Biochemist: What are we starting from, and how does it sit?

The target is an ABM domain-containing protein from Streptomyces: MSQMALCVRFTLRDGAGEEFDELVQEAVAAVLEHEPDTLVYACSEVEGAPNQRVFFELYADRAAFDEHGRQPHVRHFLSESKKYAEKTEIDHLRPYAGKFPSPPA

The starting minibinder has 71 residues: NFPEEPEAAAIFRRIRELVEGRSSEELRRLLRRLQEADPEEEDRIIEELGFRSYMVMFILAAMIDSALEAR

Here is the predicted structure of the unmutated complex.
């Protein structure tokens, strides 16, 4: 089974950054608690573009991606994000090489 | 018989095919429907399109928006 990844770019409505970021923190906490097979869920601001956020998401396999998509906390994030994001762009990525933080020894 | 579980790549391929098979006017109507959907309407859309993931709604809306910009 091969890993899957997404790159998601949100363009936020003017003034929505703080509220969106609070929503993101809730989603990240839930991913950390409930999704051991979501290997990376990294949410970043974009230097020079204060109304953009970019998520890099890495799933252990197709089943991990499907499980993420069925979570109530994901449904909540996606539904609420409509209030704050005016545009969303998604690339589906197939990882072929990389370096990740090593697990603790 | 058990239904074949779609691969993640199959999900994106199906969405791309759906988007490419529709006119710009049809895509604008679908995008508006997705953006205005309450939870019950979301469930109806997922059932109609044969997906069982809230992520599908999100991906579909994003891919429609990108396709409309490219046209």

Structural biologist: All structures and binding effects here are predictions from modelled interfaces, not measurements. The binder's fourth helix sets Phe58 against target Val8, Phe10, Leu78, Thr88 and Ile90. Its first helix lies on target Met4, Leu6, Phe65 and His92, while acidic residues in its third pair with target Arg75 and Lys82.

Biochemist: The first step puts tyrosine in place of the binder's Pro6, histidine in place of Phe12 and asparagine in place of Met55. What happens?

Structural biologist: Loop residue Pro6 touches target Arg62, first-helix Phe12 meets target Leu6 and His92, and fourth-helix Met55 meets target Phe65. The mutations are predicted to weaken binding. No reliable pose emerges, though losing two hydrophobic side chains may contribute.

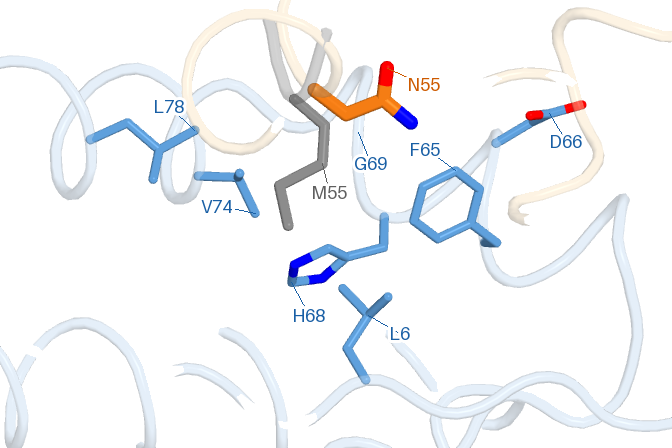
Asparagine (orange) in place of Met55 (gray), overlaid on the earlier pose near target Phe65, His68 and Leu78 (blue). Throughout, dashed lines are the polar contacts of just the one model drawn; some don't hold up in repeat predictions, and the text doesn't count them.

Biochemist: What about isoleucine in place of Phe12 and tyrosine in place of Ala37?

Structural biologist: Phe12 rests on target Leu6 and His92; Ala37, in a loop, grazes target Lys82. This pair is predicted to destabilize the complex. The binder's placement is too uncertain to explain why.

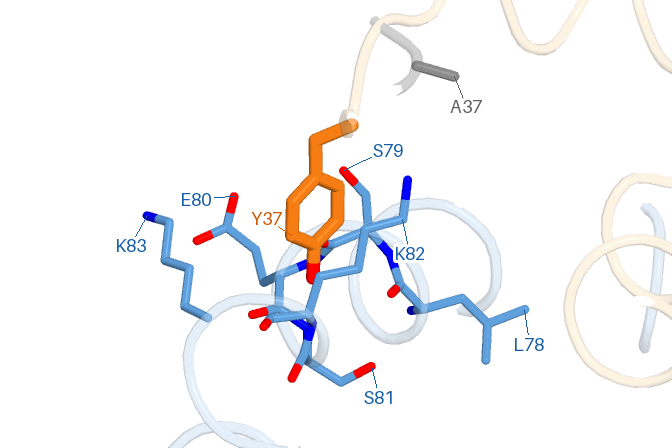
Tyrosine in place of Ala37, overlaid on the earlier pose near target Ser79 and Lys82.

Biochemist: And leucine in place of Pro6, Phe12 and Glu69, with aspartate in place of Glu7?

Structural biologist: Pro6 touches target Arg62, which Glu7 only brushes. Phe12 covers target Leu6 and His92, and Glu69 forms a salt bridge with target Lys87. Binding is predicted to weaken, with no dependable pose. Leucine cannot keep that bridge, which is one possible cost.

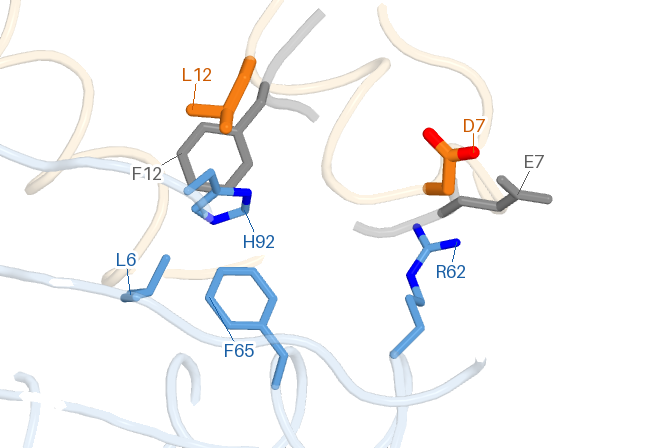
Leucine in place of Phe12 and aspartate in place of Glu7, with target Leu6, Arg62 and His92.

Biochemist: How about threonine in place of Glu7, leucine in place of Ile11 and glutamine in place of Asp65?

Structural biologist: Glu7 and first-helix Ile11 hardly reach target Arg62; fourth-helix Asp65 skims target Lys87. This step is predicted to strengthen binding greatly and becomes the current lead. Thr7 makes a backbone hydrogen bond to target Arg62, and Leu11 packs against target Arg62 and Phe65, the latter now also reached by binder Ile59. Gln65 lies on target Lys87 and hydrogen-bonds to the backbone of target Glu86. All three may fit better, so none takes sole credit.

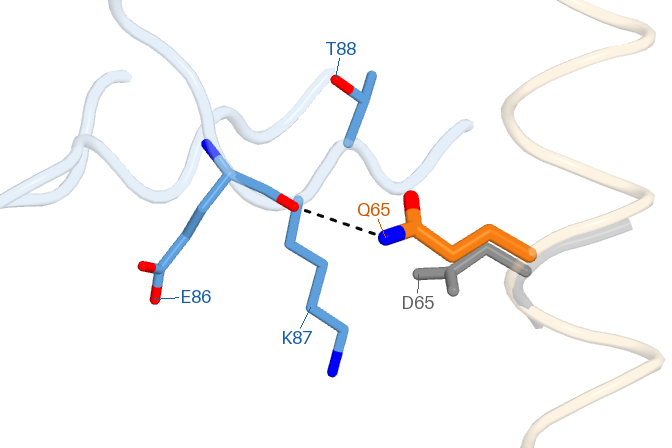
Glutamine in place of Asp65, with target Glu86, Lys87 and Thr88.

Biochemist: Next, glutamate in place of Ala8, leucine in place of Phe12, lysine in place of Ala37 and tyrosine in place of Phe58?

Structural biologist: Ala8 and Phe12 together cover target Met4, Leu6 and His92. Ala37 grazes target Lys82, and Phe58 fills the hydrophobic patch around target Val8. A large destabilization of the complex is predicted. Without a trustworthy pose, I can only suspect that burying a charge or hydroxyl is costly.

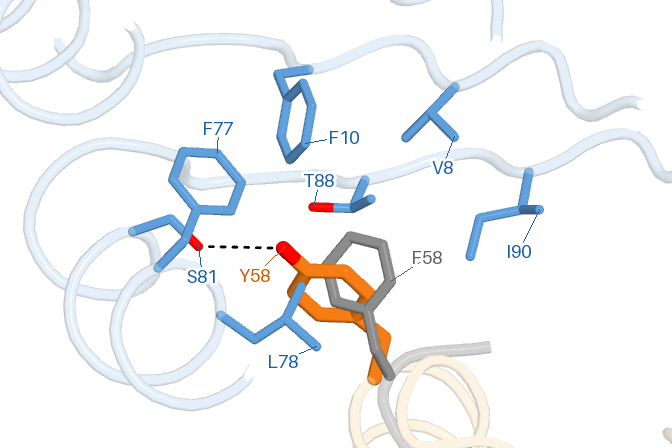
Tyrosine in place of Phe58, with target Val8, Phe10, Leu78 and Ile90.

Biochemist: What does tyrosine do in place of both Pro6 and Pro39?

Structural biologist: Pro6 now only brushes target Arg62, while third-helix Pro39 makes a backbone hydrogen bond to target Arg75. The pair is predicted to stabilize the complex and is carried forward. Tyr6 remains peripheral, but Tyr39 keeps the bond and adds packing against that arginine, plausibly because a broad ring suits its long side chain.

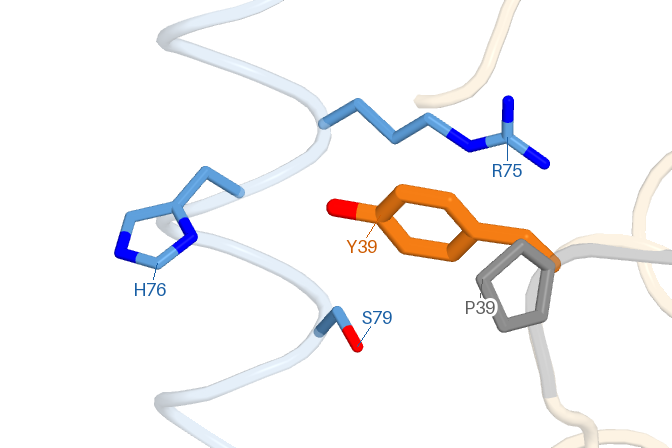
Tyrosine in place of Pro39, with target Arg75, His76 and Ser79.

Biochemist: And leucine in place of Ala8, aspartate in place of Ser53 and asparagine in place of Phe58?

Structural biologist: Ala8 meets target Met4 and His92, loop residue Ser53 meets target Gly69, and Phe58 occupies the hydrophobic patch. Binding is predicted to weaken sharply, and the pose is unresolved. Small, polar asparagine probably replaces that ring poorly, though the other mutations may contribute.

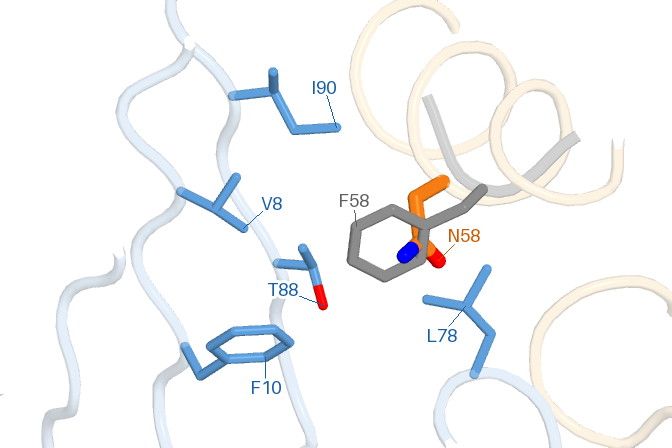
Asparagine in place of Phe58, with target Val8, Phe10 and Ile90.

Biochemist: What about glycine in place of Tyr39, asparagine in place of Ser53 and proline in place of Tyr54?

Structural biologist: Tyr39 contacts target Arg75, and Ser53 target Gly69. Tyr54, opening the fourth helix, hydrogen-bonds to both target residues. The step is predicted to destabilize the complex. Asn53 gains hydrogen bonds to target Asp66 and the backbone of target Phe65, but those at binder positions 39 and 54 vanish, and Met55 loses some packing. The losses apparently outweigh the gains.

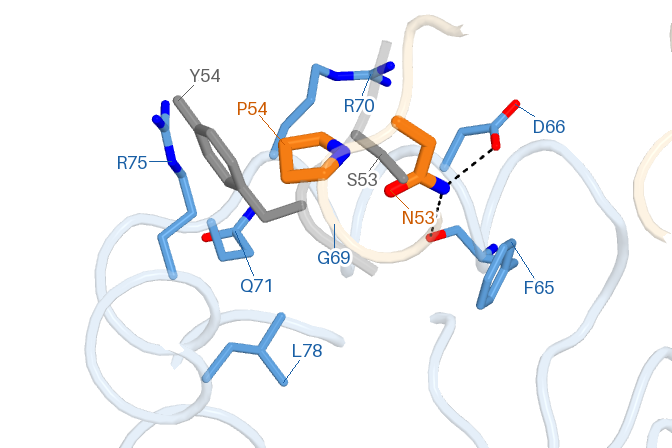
Proline in place of Tyr54 and asparagine in place of Ser53, with target Asp66, Gly69 and Arg75.

Biochemist: Then proline in place of Tyr6 and Tyr54, serine in place of Thr7 and alanine in place of Met57?

Structural biologist: Tyr6 skims target Arg62, to which Thr7's backbone bonds. Tyr54 contacts target Gly69, Arg70 and Arg75; fourth-helix Met57 has no lasting contact. These mutations are predicted to strengthen binding, giving a new current lead. Ser7 keeps the backbone bond, Pro54 rests on target Gly69 and Arg70, and Ser53 gains a hydrogen bond to target Asp66. Pro6 and Ala57 stay unengaged, and some contacts go, including Glu42's bridge to target Arg75. Proline may suit a helix start, but Pro54 was also in the previous step, so the cause is unclear.

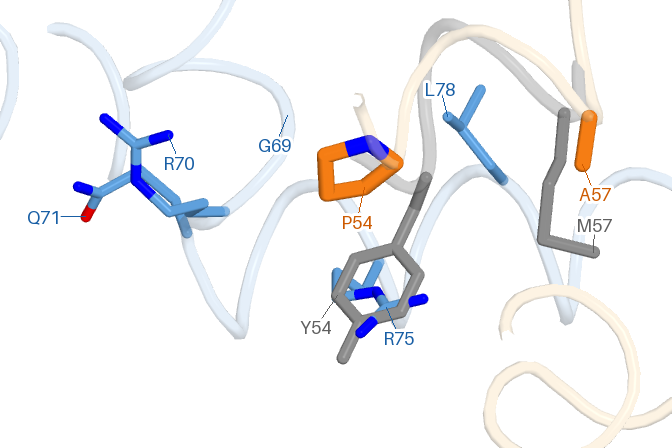
Proline in place of Tyr54 and alanine in place of Met57, with target Gly69, Arg70 and Arg75.

Biochemist: How about arginine in place of Glu5 and phenylalanine in place of Leu11?

Structural biologist: Both touch target Arg62, loop residue Glu5 through its backbone. The prediction is weakened binding. Arg5 pairs with target Asp66 but approaches the positive target Arg70, while Phe11 reaches target Phe65. Ser53 loses its hydrogen bond and Pro54 changes partners, so repulsion and rearrangement may outweigh the added contacts.

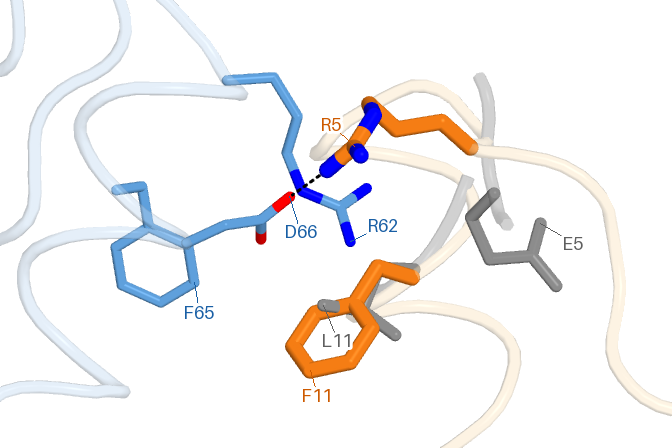
Arginine in place of Glu5 and phenylalanine in place of Leu11, with target Arg62, Phe65 and Asp66.

Biochemist: And leucine in place of Phe12, alanine in place of Gln35, serine in place of Ala37 and glutamate in place of Asp43?

Structural biologist: Phe12 covers target Leu6 and His92. Second-helix Gln35 grazes target Lys82, to which Ala37's backbone now bonds, and Asp43 pairs with target Arg75. This is predicted to destabilize the complex severely. Ser37 and Glu43 preserve their interactions, but Leu12 loses target Leu6, Ile59 loses target Ile90 and Tyr39 loses its backbone bond. Reduced packing on the target's strands is a likely contributor.

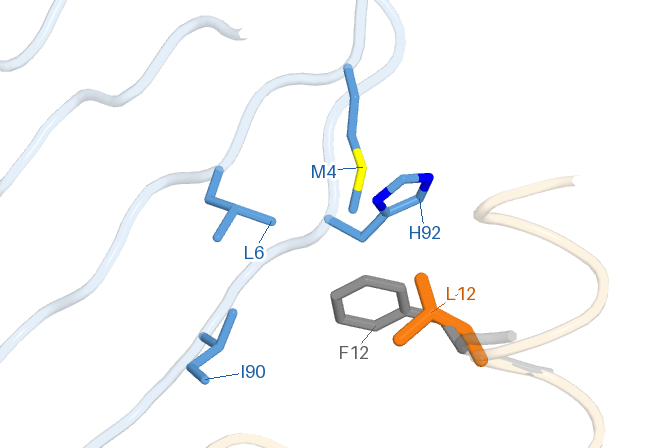
Leucine in place of Phe12, with target Met4, Leu6 and His92.

Biochemist: What of aspartate in place of Glu5, lysine in place of Ala8, threonine in place of Ala9 and phenylalanine in place of Tyr39?

Structural biologist: Glu5 bonds to target Arg62. Ala8 sits on target Met4 and His92, with Ala9 brushing the latter, and Tyr39 lies on target Arg75 and Ser79. Binding is predicted to weaken greatly. Lys8 trades alanine's contacts for target Ser2, suggesting it is too long for that spot, while Asp5 and Phe39 lack their predecessors' backbone bonds.

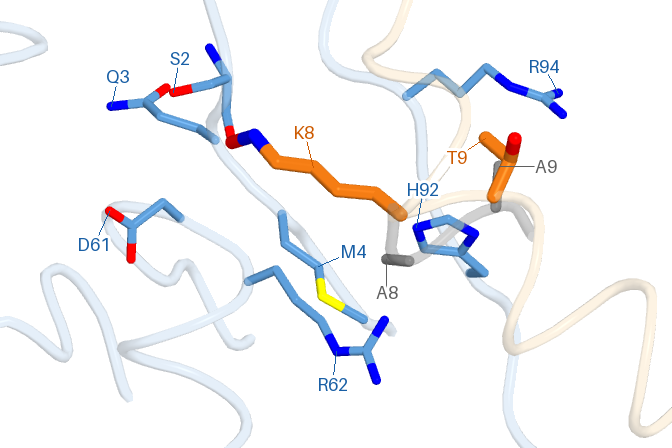
Lysine in place of Ala8 and threonine in place of Ala9, with target Ser2, Met4 and His92.

Biochemist: Next, aspartate in place of Ser7, proline in place of Tyr39, methionine in place of Ser53 and glutamate in place of Ser66?

Structural biologist: The first three hydrogen-bond to target Arg62, Arg75 and Asp66 respectively; fourth-helix Ser66 skims target Glu89. Predicted binding is essentially unchanged, so the current lead stays. Asp7 keeps the backbone bond and Pro39 loses target Arg75, perhaps offset by Met53 packing against target Phe65 and Asp66.

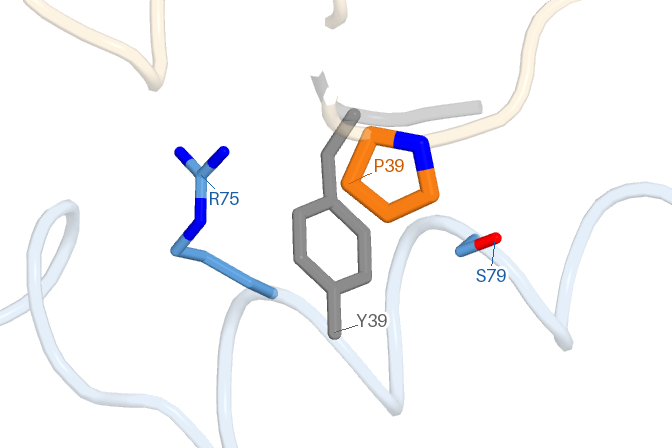
Proline in place of Tyr39, with target Arg75 and Ser79.

Biochemist: And glutamine in place of Pro54, phenylalanine in place of Ile59 and tyrosine in place of Ser66?

Structural biologist: Pro54 meets target Gly69 and Arg70, fourth-helix Ile59 meets target Phe65 and Ile90, and Ser66 grazes target Glu89. The trio is predicted to destabilize the complex markedly. Phe59 reaches target Leu6 as Phe12 loses it, and Ser53 and Gln65 each lose a hydrogen bond. The larger ring may crowd the interface.

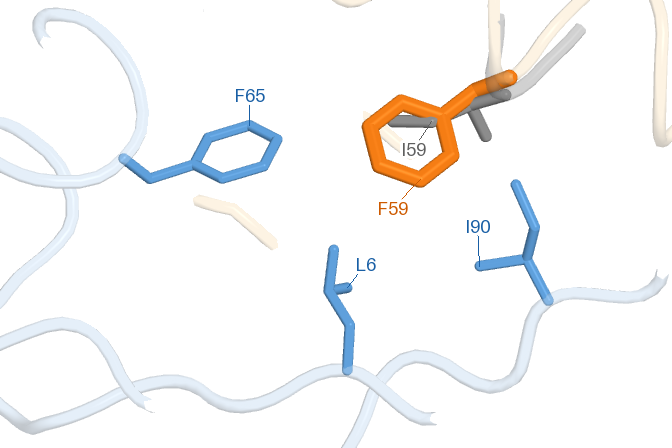
Phenylalanine in place of Ile59, with target Leu6, Phe65 and Ile90.

Biochemist: What if phenylalanine in place of Ile59 comes with arginine in place of Glu5, isoleucine in place of Tyr39 and glutamine in place of Glu42?

Structural biologist: Ile59 touches target Phe65 and Ile90, Glu5 target Arg62, and Tyr39 target Arg75 and Ser79; Glu42 pairs with target Lys82. Binding is again predicted to weaken greatly. Phe59 reaches target Leu6, but the salt bridge disappears, as do backbone bonds at binder positions 5 and 39. Crowding and lost polar contacts could both matter.

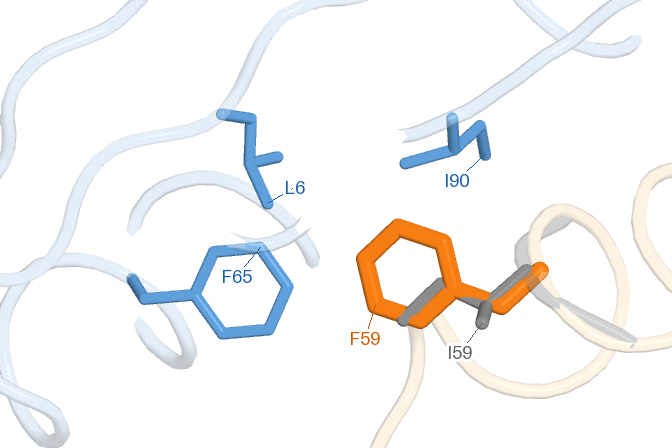
Phenylalanine in place of Ile59, beside target Leu6, Phe65 and Ile90.

Biochemist: How about glutamine in place of Ser7 and tryptophan in place of Gln35?

Structural biologist: Ser7's backbone bonds to target Arg62, and Gln35 brushes target Lys82. The pair is predicted to weaken binding. Gln7 loses that bond, and Trp35 scarcely reaches the target, so it probably offers little in return.

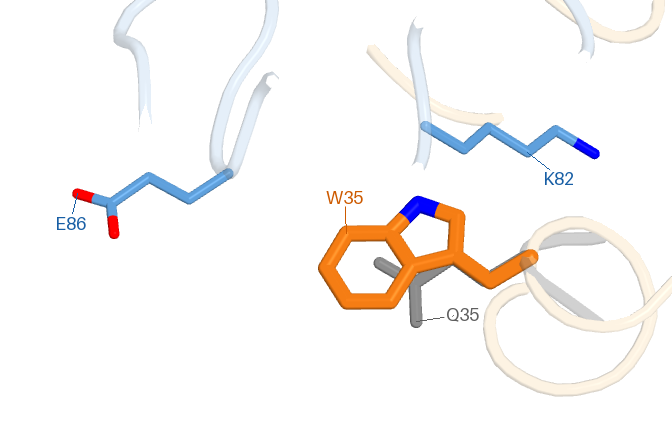
Tryptophan in place of Gln35, with target Lys82 and Glu86.

Biochemist: Which design comes out best overall?

Structural biologist: The one from the ninth step: NFPEEPSAAALFRRIRELVEGRSSEELRRLLRRLQEADYEEEDRIIEELGFRSPMVAFILAAMIQSALEAR

It differs from the start by Ser7, Leu11, Tyr39, Pro54, Ala57 and Gln65, together predicted to strengthen binding greatly.

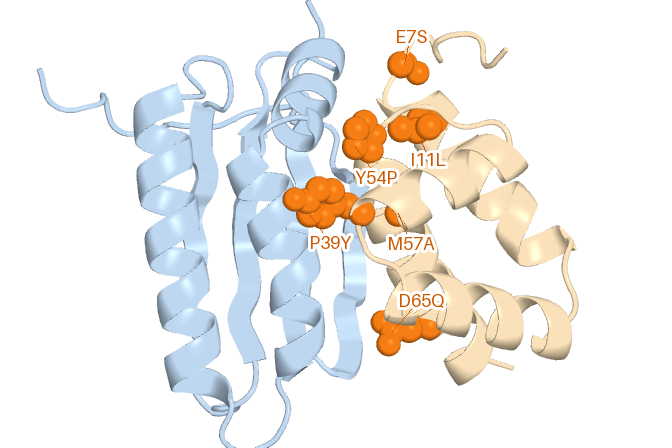
The whole final complex, with the target pale blue, the binder pale orange and side chains that differ from the start as orange spheres.

Biochemist: So what does this target want from a binder?

Structural biologist: The predictions favor a closely fitted hydrophobic center: Phe58 in the patch around target Val8 and Phe10, Met55 and Ile59 against target Phe65, Phe12 over target Leu6 and His92, and small alanines at binder positions 8 and 62. Around it, they favor acidic Glu42, Asp43 and Glu69 facing target Lys82, Arg75 and Lys87, Leu11 against target Arg62, and Gln65 bonding to the target's strand backbone. Backbone hydrogen bonds to target Arg62 and Arg75 also feature, though binder positions 7, 39 and 53 allow some variety.

They disfavor replacing Phe12, adding polarity at binder position 58, or enlarging Ala8 or Ile59. Because the mutations always come in groups, each of these preferences remains an inference.